A binder for this site on SprT, a protein of Actinobacillus succinogenes, had to reconcile different kinds of chemistry. Exposed strand edges offered backbone hydrogen bonds, histidines and tyrosines lay among aliphatic side chains, and many lysines and arginines carried positive charge. Covering such a surface meant displacing water without leaving polar groups unpaired.

The target sequence was: MEQQTRFRHLKMQIQRKLNACLQKSEQFFDRTFAVPTVSYEVRGIKAGVAYLQKNAIKFNRTLLLENPSEFVNQVVPHELAHLIVYQLFGRVKPHGKEWQAVMTNVFQLPAETYHQFDVKSVQGKTFAYRCGCRIHQLSVRRHNKIQRERAVYLCQYCKGRLEPVNKICP

The starting design was a 67-residue minibinder: MTREEAIELGREFLEDLDDDDADLELESIEDLGDDRWRLRFVAAPDYPDSYGSDDDSPLIIVFTIER

Predicted complex (target, then binder):
């Protein structure tokens, strides 16, 4: 069976799982929630990303194909919960009590914040940058934007500009 | 150029450079005068690394759009 056909089948499973979790949320809170848009462009070691203002989720196609059942059952509700929490409470701590309550009380799933997927196939080179408070590992794309002086990245927490850790001026 | 035009140009800039930054949320826009605008976009605050990472410190991207 070709990988394209398997991927199409898995996308259908993702959508069914999203719809089921959305129905659970609507029944639990007695209100409607916006239906998210979905795409599959996440790269690297992240399984998924929730975009709060756009009400969108991006998933990692490679990790989905490598871990289909666990991805559908765990990653999908994890990301949807972020969108549900945003619609209920606005911007709160991402994996705080609100998110944990949706996972455990609405979806009846453990509120785990890490996956145990093997990431060797998706692990890309990262570049160490620091601000005033911590070290950030940036993707090649973000690194290149900084090196080409097309943009500046700041830490949202300390507001400090990200600078390369190992760059040595002669 | 208008505020709305500057926002559209800023989104095109993000899309042209990196798909991961194309979906960032506009946090603020500042008129610098002379058809120059400073835009600040926030990586989505729920950027879980590795599915459920505890890294809660999203990044801000800042750049200038000009005619």
């Amino acid at each position: 069976m070709e990988q394209q056909t398997r991927f199409r089948h898995l996308k259908m499973q993702i959508q069914r799982k999203l719809n089921a979790c959305l129905q659970k949320s609507e029944q639990f809170f007695d209100r409607t929630f916006a239906v998210p848009t979905v795409s599959y462009e996440v790269r690297g070691i992240k399984a998924g990303v929730a975009y709060l203002q756009k009400n969108a989720i991006k998933f990692n196609r490679t990790l989905l194909l490598e871990n289909p059942s666990e991805f559908v059952n765990q990653v999908v509700p994890h990301e949807l919960a972020h969108l549900i929490v945003y619609q209920l409470f606005g911007r709160v701590k991402p994996h705080g009590k609100e998110w944990q309550a949706v996972m455990t009380n609405v979806f009846q799933l453990p509120a785990e914040t890490y996956h145990q997927f093997d990431v060797k196939s998706v692990q890309g080179k990262t570049f160490a940058y620091r601000c005033g408070c911590r070290i950030h590992q940036l993707s090649v794309r973000r690194h290149n934007k900084i090196q080409r002086e097309r943009a500046v990245y700041l830490c949202q927490y300390c507001k400090g500009r990200l600078e390369p850790v190992n760059k040595i001026c002669p | 150029m208008t505020r709305e035009e500057a926002i559209e140009l800023g989104r095109e800039f993000l899309e042209d450079l990196d798909d991961d930054d194309a979906d960032l949320e506009l946090e603020s826009i500042e008129d610098l005068g002379d058809d120059r605008w400073r835009l600040r976009f926030v990586a989505a605050p729920d950027y879980p690394d590795s599915y459920g990472s505890d890294d809660d410190s999203p990044l801000i991207i800042v750049f200038t759009i000009e005619r």

Every structure and binding effect described here was computed, not measured. Each mutant was made from the best design so far, the incumbent, and compared with it. In the starting model, binder residues 58 to 62 ran alongside target residues 152 to 156, while binder Tyr51 lay among target Gln74, Val75, His78, Tyr114 and His115.

The double mutant Trp37Tyr, Asp56Gly was predicted to bind about as well as the starting design, which stayed the incumbent. Neither aromatic residue at strand position 37 had a lasting partner on the target. Loop residue Asp56 had none either, and glycine only grazed target Lys46 and Arg134 in a shifted pose, so little was exchanged at either position.

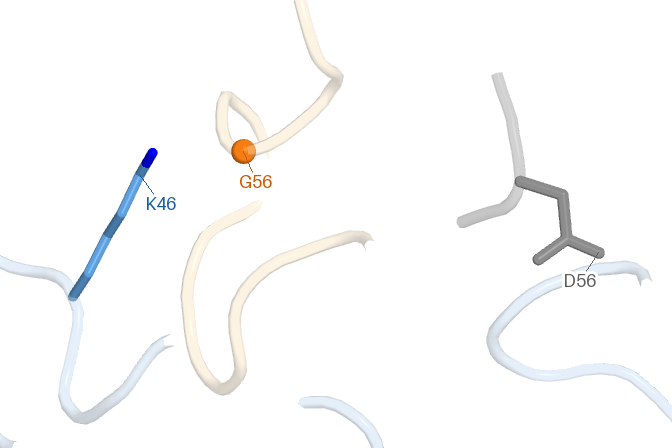
Asp56Gly near target Lys46, with the old binder overlaid on the new pose (old side chain gray, new orange, target residues blue). These views use one predicted model apiece and draw its polar contacts as dashes; the discussion ignores those that don't recur across predictions.

Pro45Glu with Tyr51Phe left predicted affinity essentially unchanged and was set aside. Loop position 45 traded packing against target Arg91 for a salt bridge to Lys46. As the pose shifted, the strand residue Phe51 kept the tyrosine's neighbours and added target Ala47 and Thr113, suggesting that the ring could occupy this pocket without its hydroxyl.

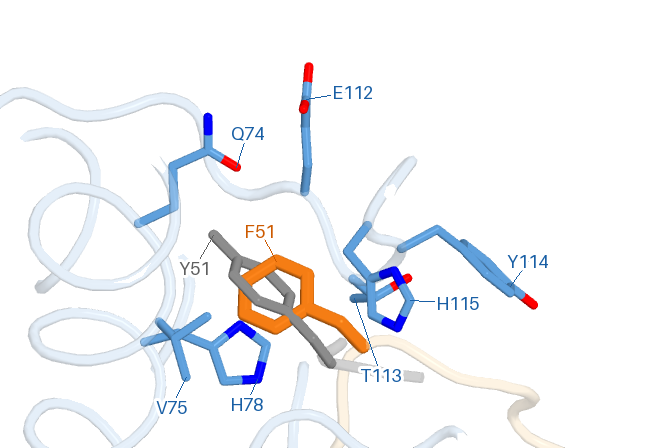
Tyr51Phe among target Gln74, Val75, His78, Glu112, Thr113, Tyr114 and His115.

Asp23Phe outperformed the starting design in silico and became the incumbent. The loop aspartate had rested against the target's own Tyr51 and formed a salt bridge with its Lys54, whereas phenylalanine found no steady partner. The pose shifted, but the local contacts did not explain the gain.

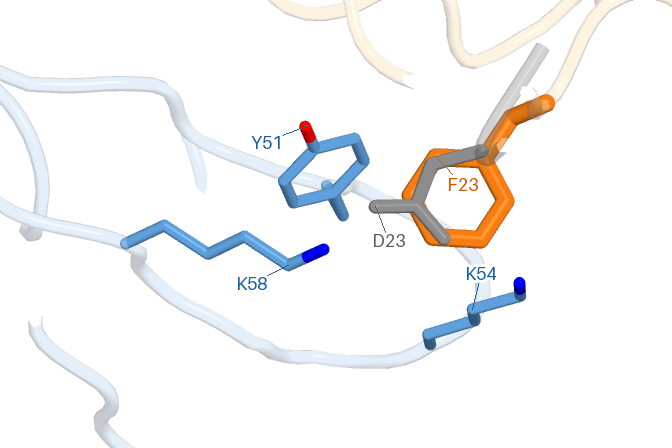
Asp23Phe with target Tyr51, Lys54 and Lys58.

Pro48Phe was predicted to be harmless, without enough benefit to be kept. The loop proline had made no persistent contact, and the new ring lay against target Lys46 in a shifted pose. Packing against a flexible lysine may have been worth little.

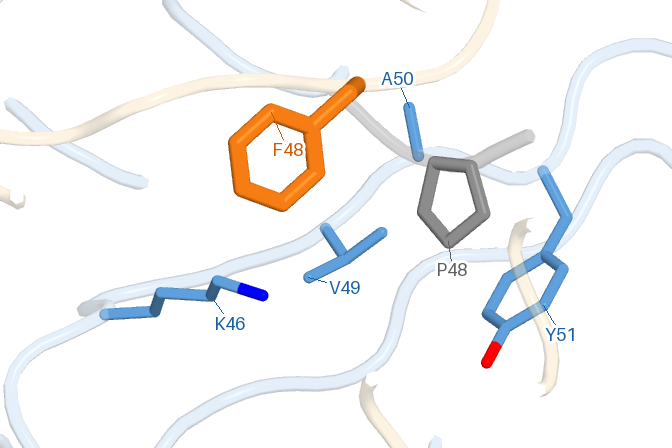
Pro48Phe beside target Lys46, Val49, Ala50 and Tyr51.

Combining Asp54Pro and Val62Ile made no clear difference in silico, and the incumbent stood. The binder shifted, and Pro54 met target Tyr114 where the loop aspartate had been unengaged. Ile62 reproduced valine's backbone hydrogen bond to target Val152 and its packing against Leu154, as befitted another β-branched strand residue.

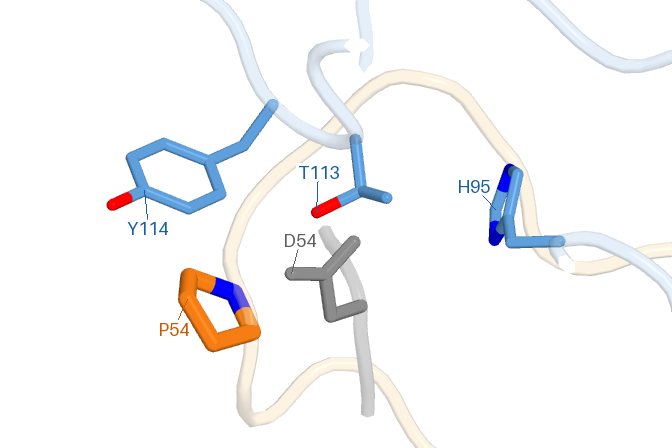
Asp54Pro near target His95, Thr113 and Tyr114.

The mutant carrying Phe13Trp and Asp54Pro was predicted to bind worse and was discarded. Phe13, in the binder's first helix, had lain against target Lys145 and Arg150, while Asp54 had no regular partner. The mutant could not be placed reliably on the target, so the loss could not be traced to a contact or to either mutation.

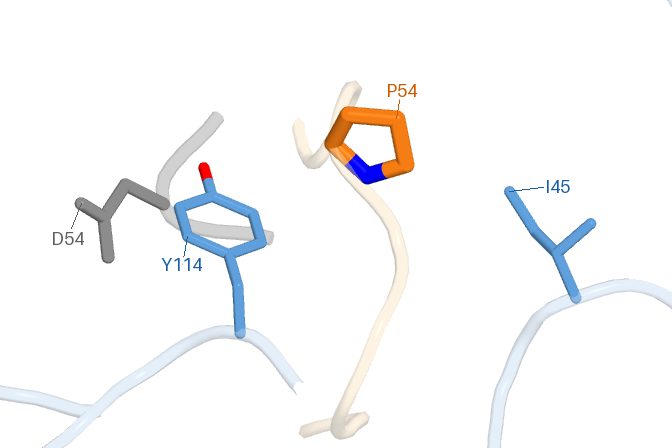
Asp54Pro with target Ile45 and Tyr114, the old binder overlaid on the new pose.

Asp21Pro was expected to have little effect on affinity and was not adopted. In this incumbent the loop aspartate lacked a stable contact. Proline touched target Tyr51 and made a backbone hydrogen bond to Arg91, but in the shifted pose binder Tyr51 lost its packing against target Ala47 and His78, perhaps offsetting those gains.

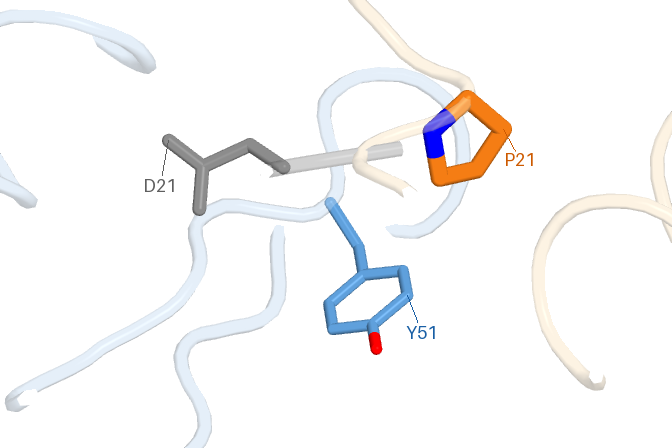
Asp21Pro beside target Tyr51, the old binder overlaid on the new pose.

Tyr51Gln was predicted to destabilize the complex and was rejected. Glutamine kept the backbone hydrogen bond to target Ala47 and added others to Lys46 and His115, but gave up packing against Val75 and Tyr114. A slender polar side chain was probably a poor substitute for a broad ring in this partly nonpolar pocket.

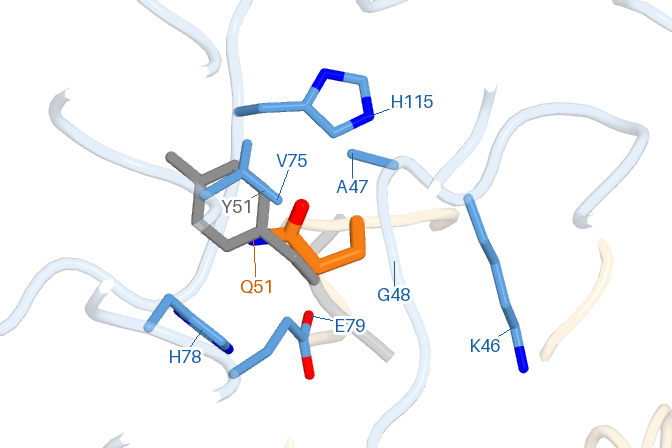
Tyr51Gln among target Lys46, Ala47, Gly48, Val75, His78, Glu79 and His115.

Asp49Ile together with Asp54Pro was expected to enhance affinity, and both passed into the new incumbent. The strand residue Asp49 had only brushed target Gly48, Val49 and His95. Isoleucine paired its backbone with target Ala50 and nestled against Leu52, His82 and Pro94, while Pro54 met target Ile45. Replacing a carboxylate, which is costly to bury, with a strand-favoring hydrocarbon plausibly helped, although neither mutation was tested alone.

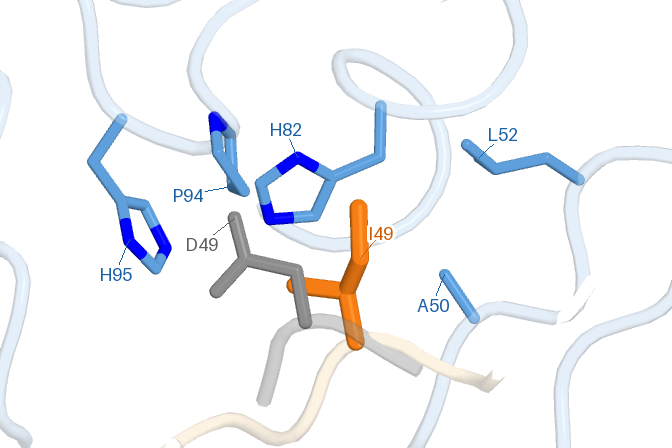
Asp49Ile among target Ala50, Leu52, His82, Pro94 and His95.

The triple mutant Asp55Tyr, Pro58Glu, Val62Phe roughly matched the incumbent in silico and went no further. In the loop, Tyr55 replaced glancing contacts with packing against target Thr126, Leu138 and Ser139, and position 58 left target Gln156 for contacts that included a salt bridge to Arg91. Phe62 retained its backbone bond and lay against target Val152 and Leu154. Polar contacts lost by binder residues 17, 18 and 20 may have cancelled these additions.

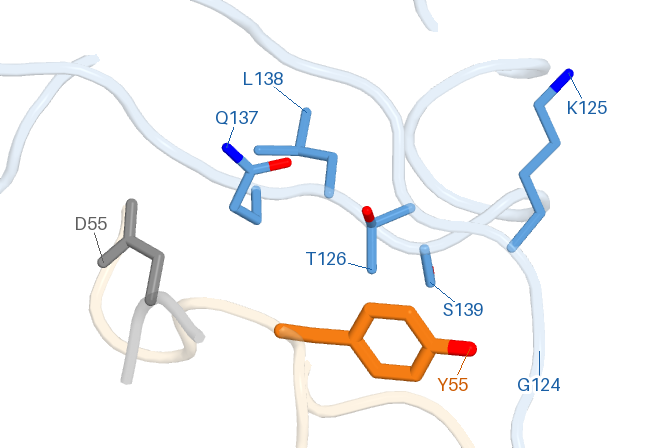
Asp55Tyr near target Thr126, Gln137, Leu138 and Ser139, the old binder overlaid on the new pose.

Ile60Asn was predicted to be neutral, and isoleucine was retained. Asparagine surrendered packing against target Leu154 and Gln156 yet preserved the backbone hydrogen bond to Leu154. Strand pairing here evidently survived a polar side chain.

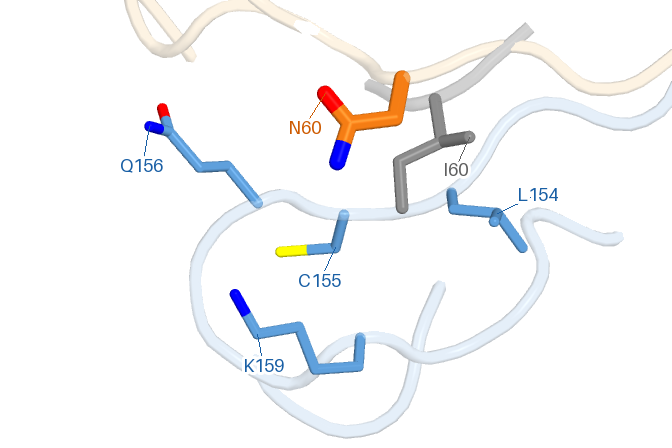
Ile60Asn beside target Leu154, Cys155, Gln156 and Lys159.

With Tyr51Leu, predicted binding hardly changed, and the incumbent remained. Leucine lost the backbone bonds to target Ala47 and Gly48 and the contacts with Val75 and His78, settling against Tyr114, His115 and Gln116. The shifted binder gained contacts elsewhere, including a salt bridge from its Glu8 to target Arg91, which may have compensated.

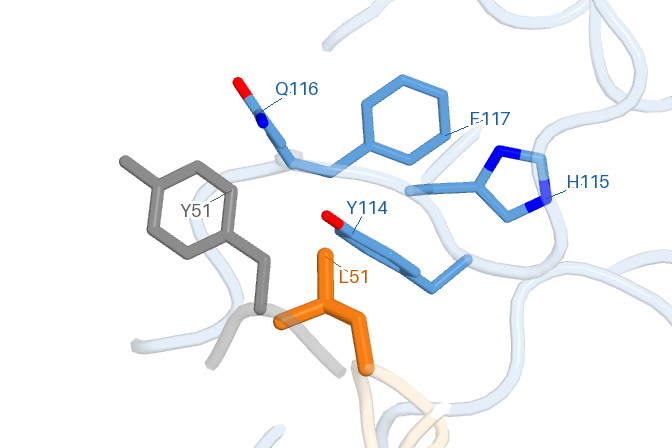
Tyr51Leu near target Tyr114, His115, Gln116 and Phe117, the old binder overlaid on the new pose.

Ile49Lys, Gly52Ala and Pro58Tyr together performed much like the incumbent in silico and were not carried forward. Lys49 lost all of isoleucine's contacts, and Ala52 lost the faint ones of the loop glycine. Tyr58 stayed against target Gln156 and hydrogen-bonded to its backbone and to Tyr114. Because the binder adopted a different pose, the result said little about lysine's fit in the original pocket.

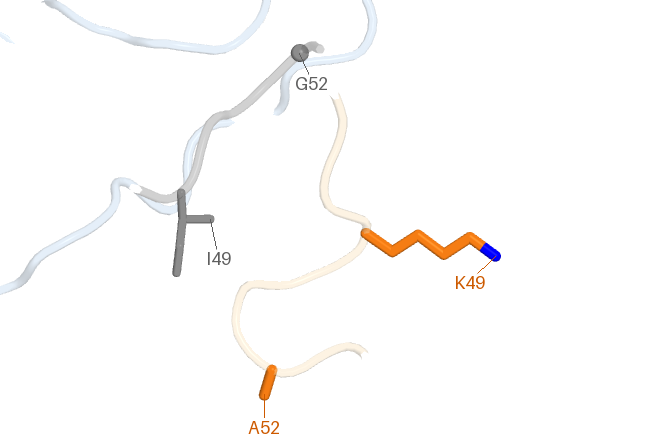
Ile49Lys and Gly52Ala, the old binder overlaid on the new pose, with no target residue near enough to draw.

No appreciable change in affinity was predicted for Pro58Asn, so proline stayed. It had rested against target Gln156, which asparagine only skimmed. That packing appeared dispensable, although new salt bridges from binder Asp16 to target Lys145 and Arg150 could have masked a cost.

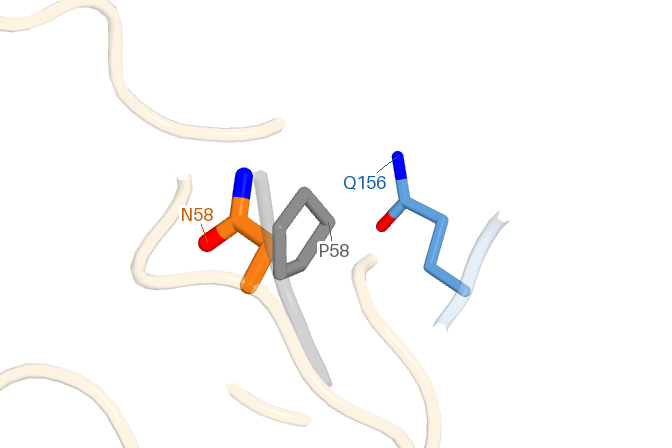
Pro58Asn beside target Gln156.

The combination of Phe13Trp, Asp21Pro and Phe23Ala was predicted to stabilize the complex and became the incumbent. Trp13 remained against target Lys145 and Arg150, cationic side chains that generally suit an indole ring, but lost Ala151. Pro21 gave up the salt bridge to target Arg142 and the contacts with Tyr153 that aspartate had been making, and Ala23 still touched target Tyr51. Binder Leu17 gained packing against target Arg141 and Arg142. The helix and adjoining loop may have settled more favorably as a unit, but no single mutation could be credited.

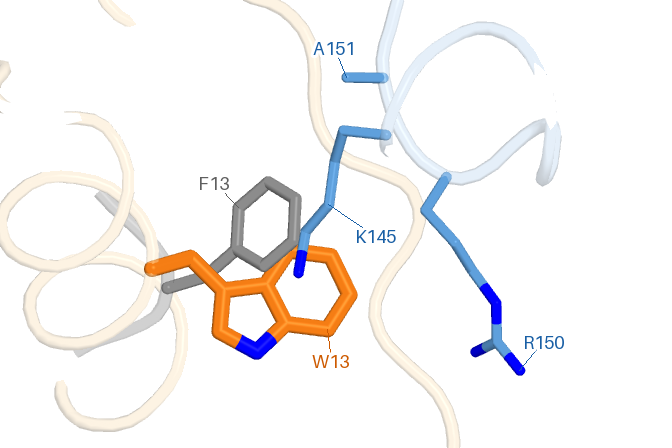
Phe13Trp with target Lys145, Arg150 and Ala151.

Asp55Trp with Leu59Val was expected to reduce affinity sharply and was rejected. Asp55 had formed a salt bridge with target Arg134, which tryptophan scarcely reached. On the strand, the shorter Val59 kept target Tyr153 but lost Leu162. Either loss could have mattered, though the earlier mutant containing Tyr55, made when that salt bridge was absent, had shown that a ring at position 55 was not always costly.

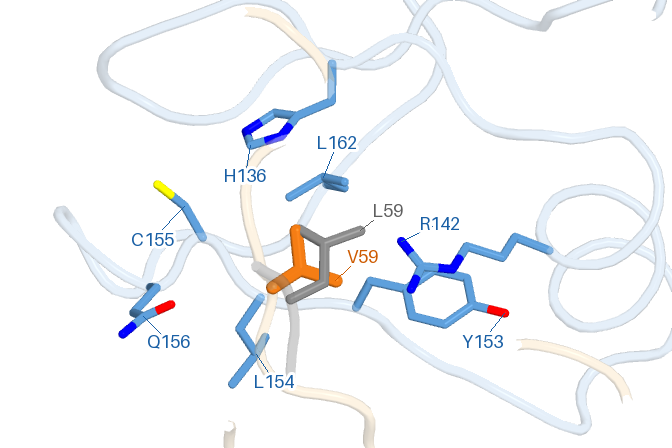
Leu59Val among target His136, Arg142, Tyr153, Leu154, Cys155, Gln156 and Leu162.

Ala23Asp, Tyr51Phe and Val62Ile were jointly predicted to be harmless, but did not displace the incumbent. Asp23 added a hydrogen bond to target Tyr51. Binder Phe51 preserved the tyrosine's backbone bonds and packing, and Ile62 added contacts with target Val152 and Leu154 while keeping its strand pairing. The hydroxyl at binder position 51 again seemed unnecessary.

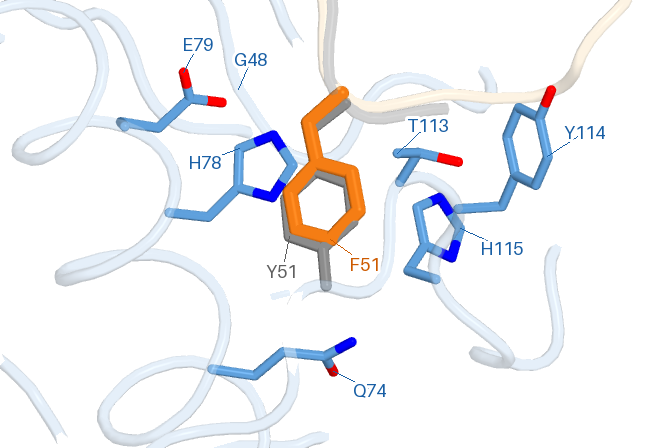
Tyr51Phe among target Gly48, Gln74, His78, Glu79, Thr113, Tyr114 and His115.

The Ala23Tyr, Ile60Val mutant underperformed in silico and was dropped. Tyr23 kept contact with target Tyr51 and hydrogen-bonded to Lys54, but nearby binder Asp20 lost its bonds to target Tyr51 and Lys58. Val60 held target Leu154 and released Gln156. Since Asn60 had shed more packing without penalty, disturbance of the loop was a plausible cause, though an unproven one.

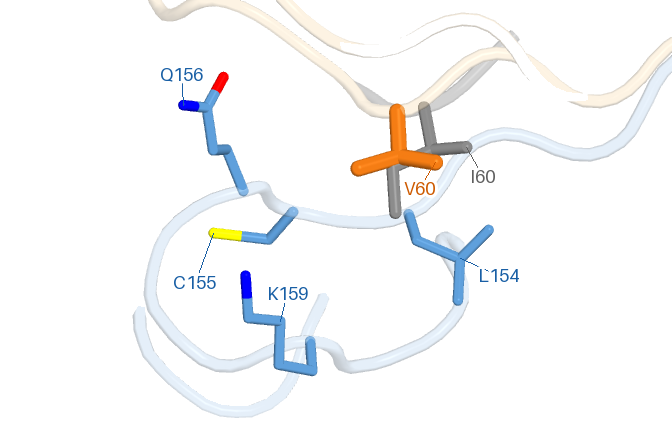
Ile60Val beside target Leu154, Cys155, Gln156 and Lys159.

The best design overall therefore differed from the start by Phe13Trp, Asp21Pro, Asp23Ala, Asp49Ile and Asp54Pro. It was predicted to bind far better than the starting design, with moderate confidence in the modelled interface.

Its sequence was: MTREEAIELGREWLEDLDDDPAALELESIEDLGDDRWRLRFVAAPDYPISYGSPDDSPLIIVFTIER

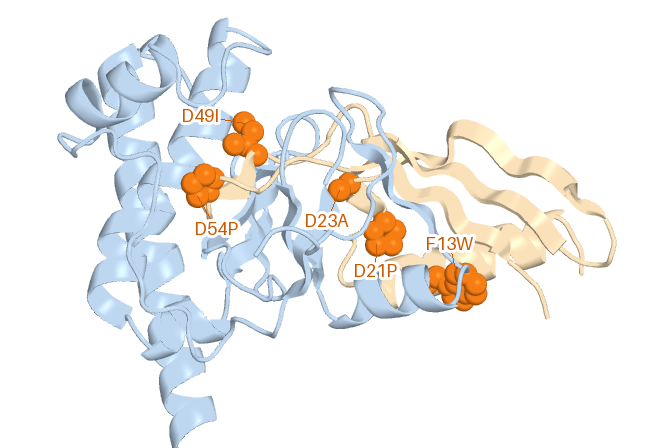
The whole final complex, with the target pale blue, the binder pale orange and side chains that differ from the start as orange spheres.

The predictions favored a binder that paired its backbone with two stretches of the target. At the first, binder positions 49 and 51 bonded to target Ala47, Gly48 and Ala50. The favored arrangement placed a branched hydrophobic residue at 49, against target Leu52, His82 and Pro94, and tyrosine or phenylalanine at 51, against target Val75, His78, Tyr114 and His115. Leucine at 51 was tolerated with a shift of pose, whereas glutamine was predicted to be harmful. At the second stretch, binder positions 60, 62 and 64 bonded to target Leu154, Val152 and Arg150. Side chains at 58, 60 and 62 had some latitude, while leucine at 59, long enough to reach target Leu162, was the safer choice.

Around these strands, the models favored an aromatic residue at binder position 13 against target Lys145 and Arg150, alanine at 23, prolines at 21 and 54, and acidic loop residues facing target cations, such as Asp20 with Lys58 and Asp55 with Arg134. The pairings to avoid were Trp55 with Val59 and, less severely, Tyr23 with Val60. These preferences depended on context: Trp13 and Pro54 were predicted to be harmful as a pair in an earlier incumbent, yet both belonged to the best design alongside Ile49, Pro21 and Ala23.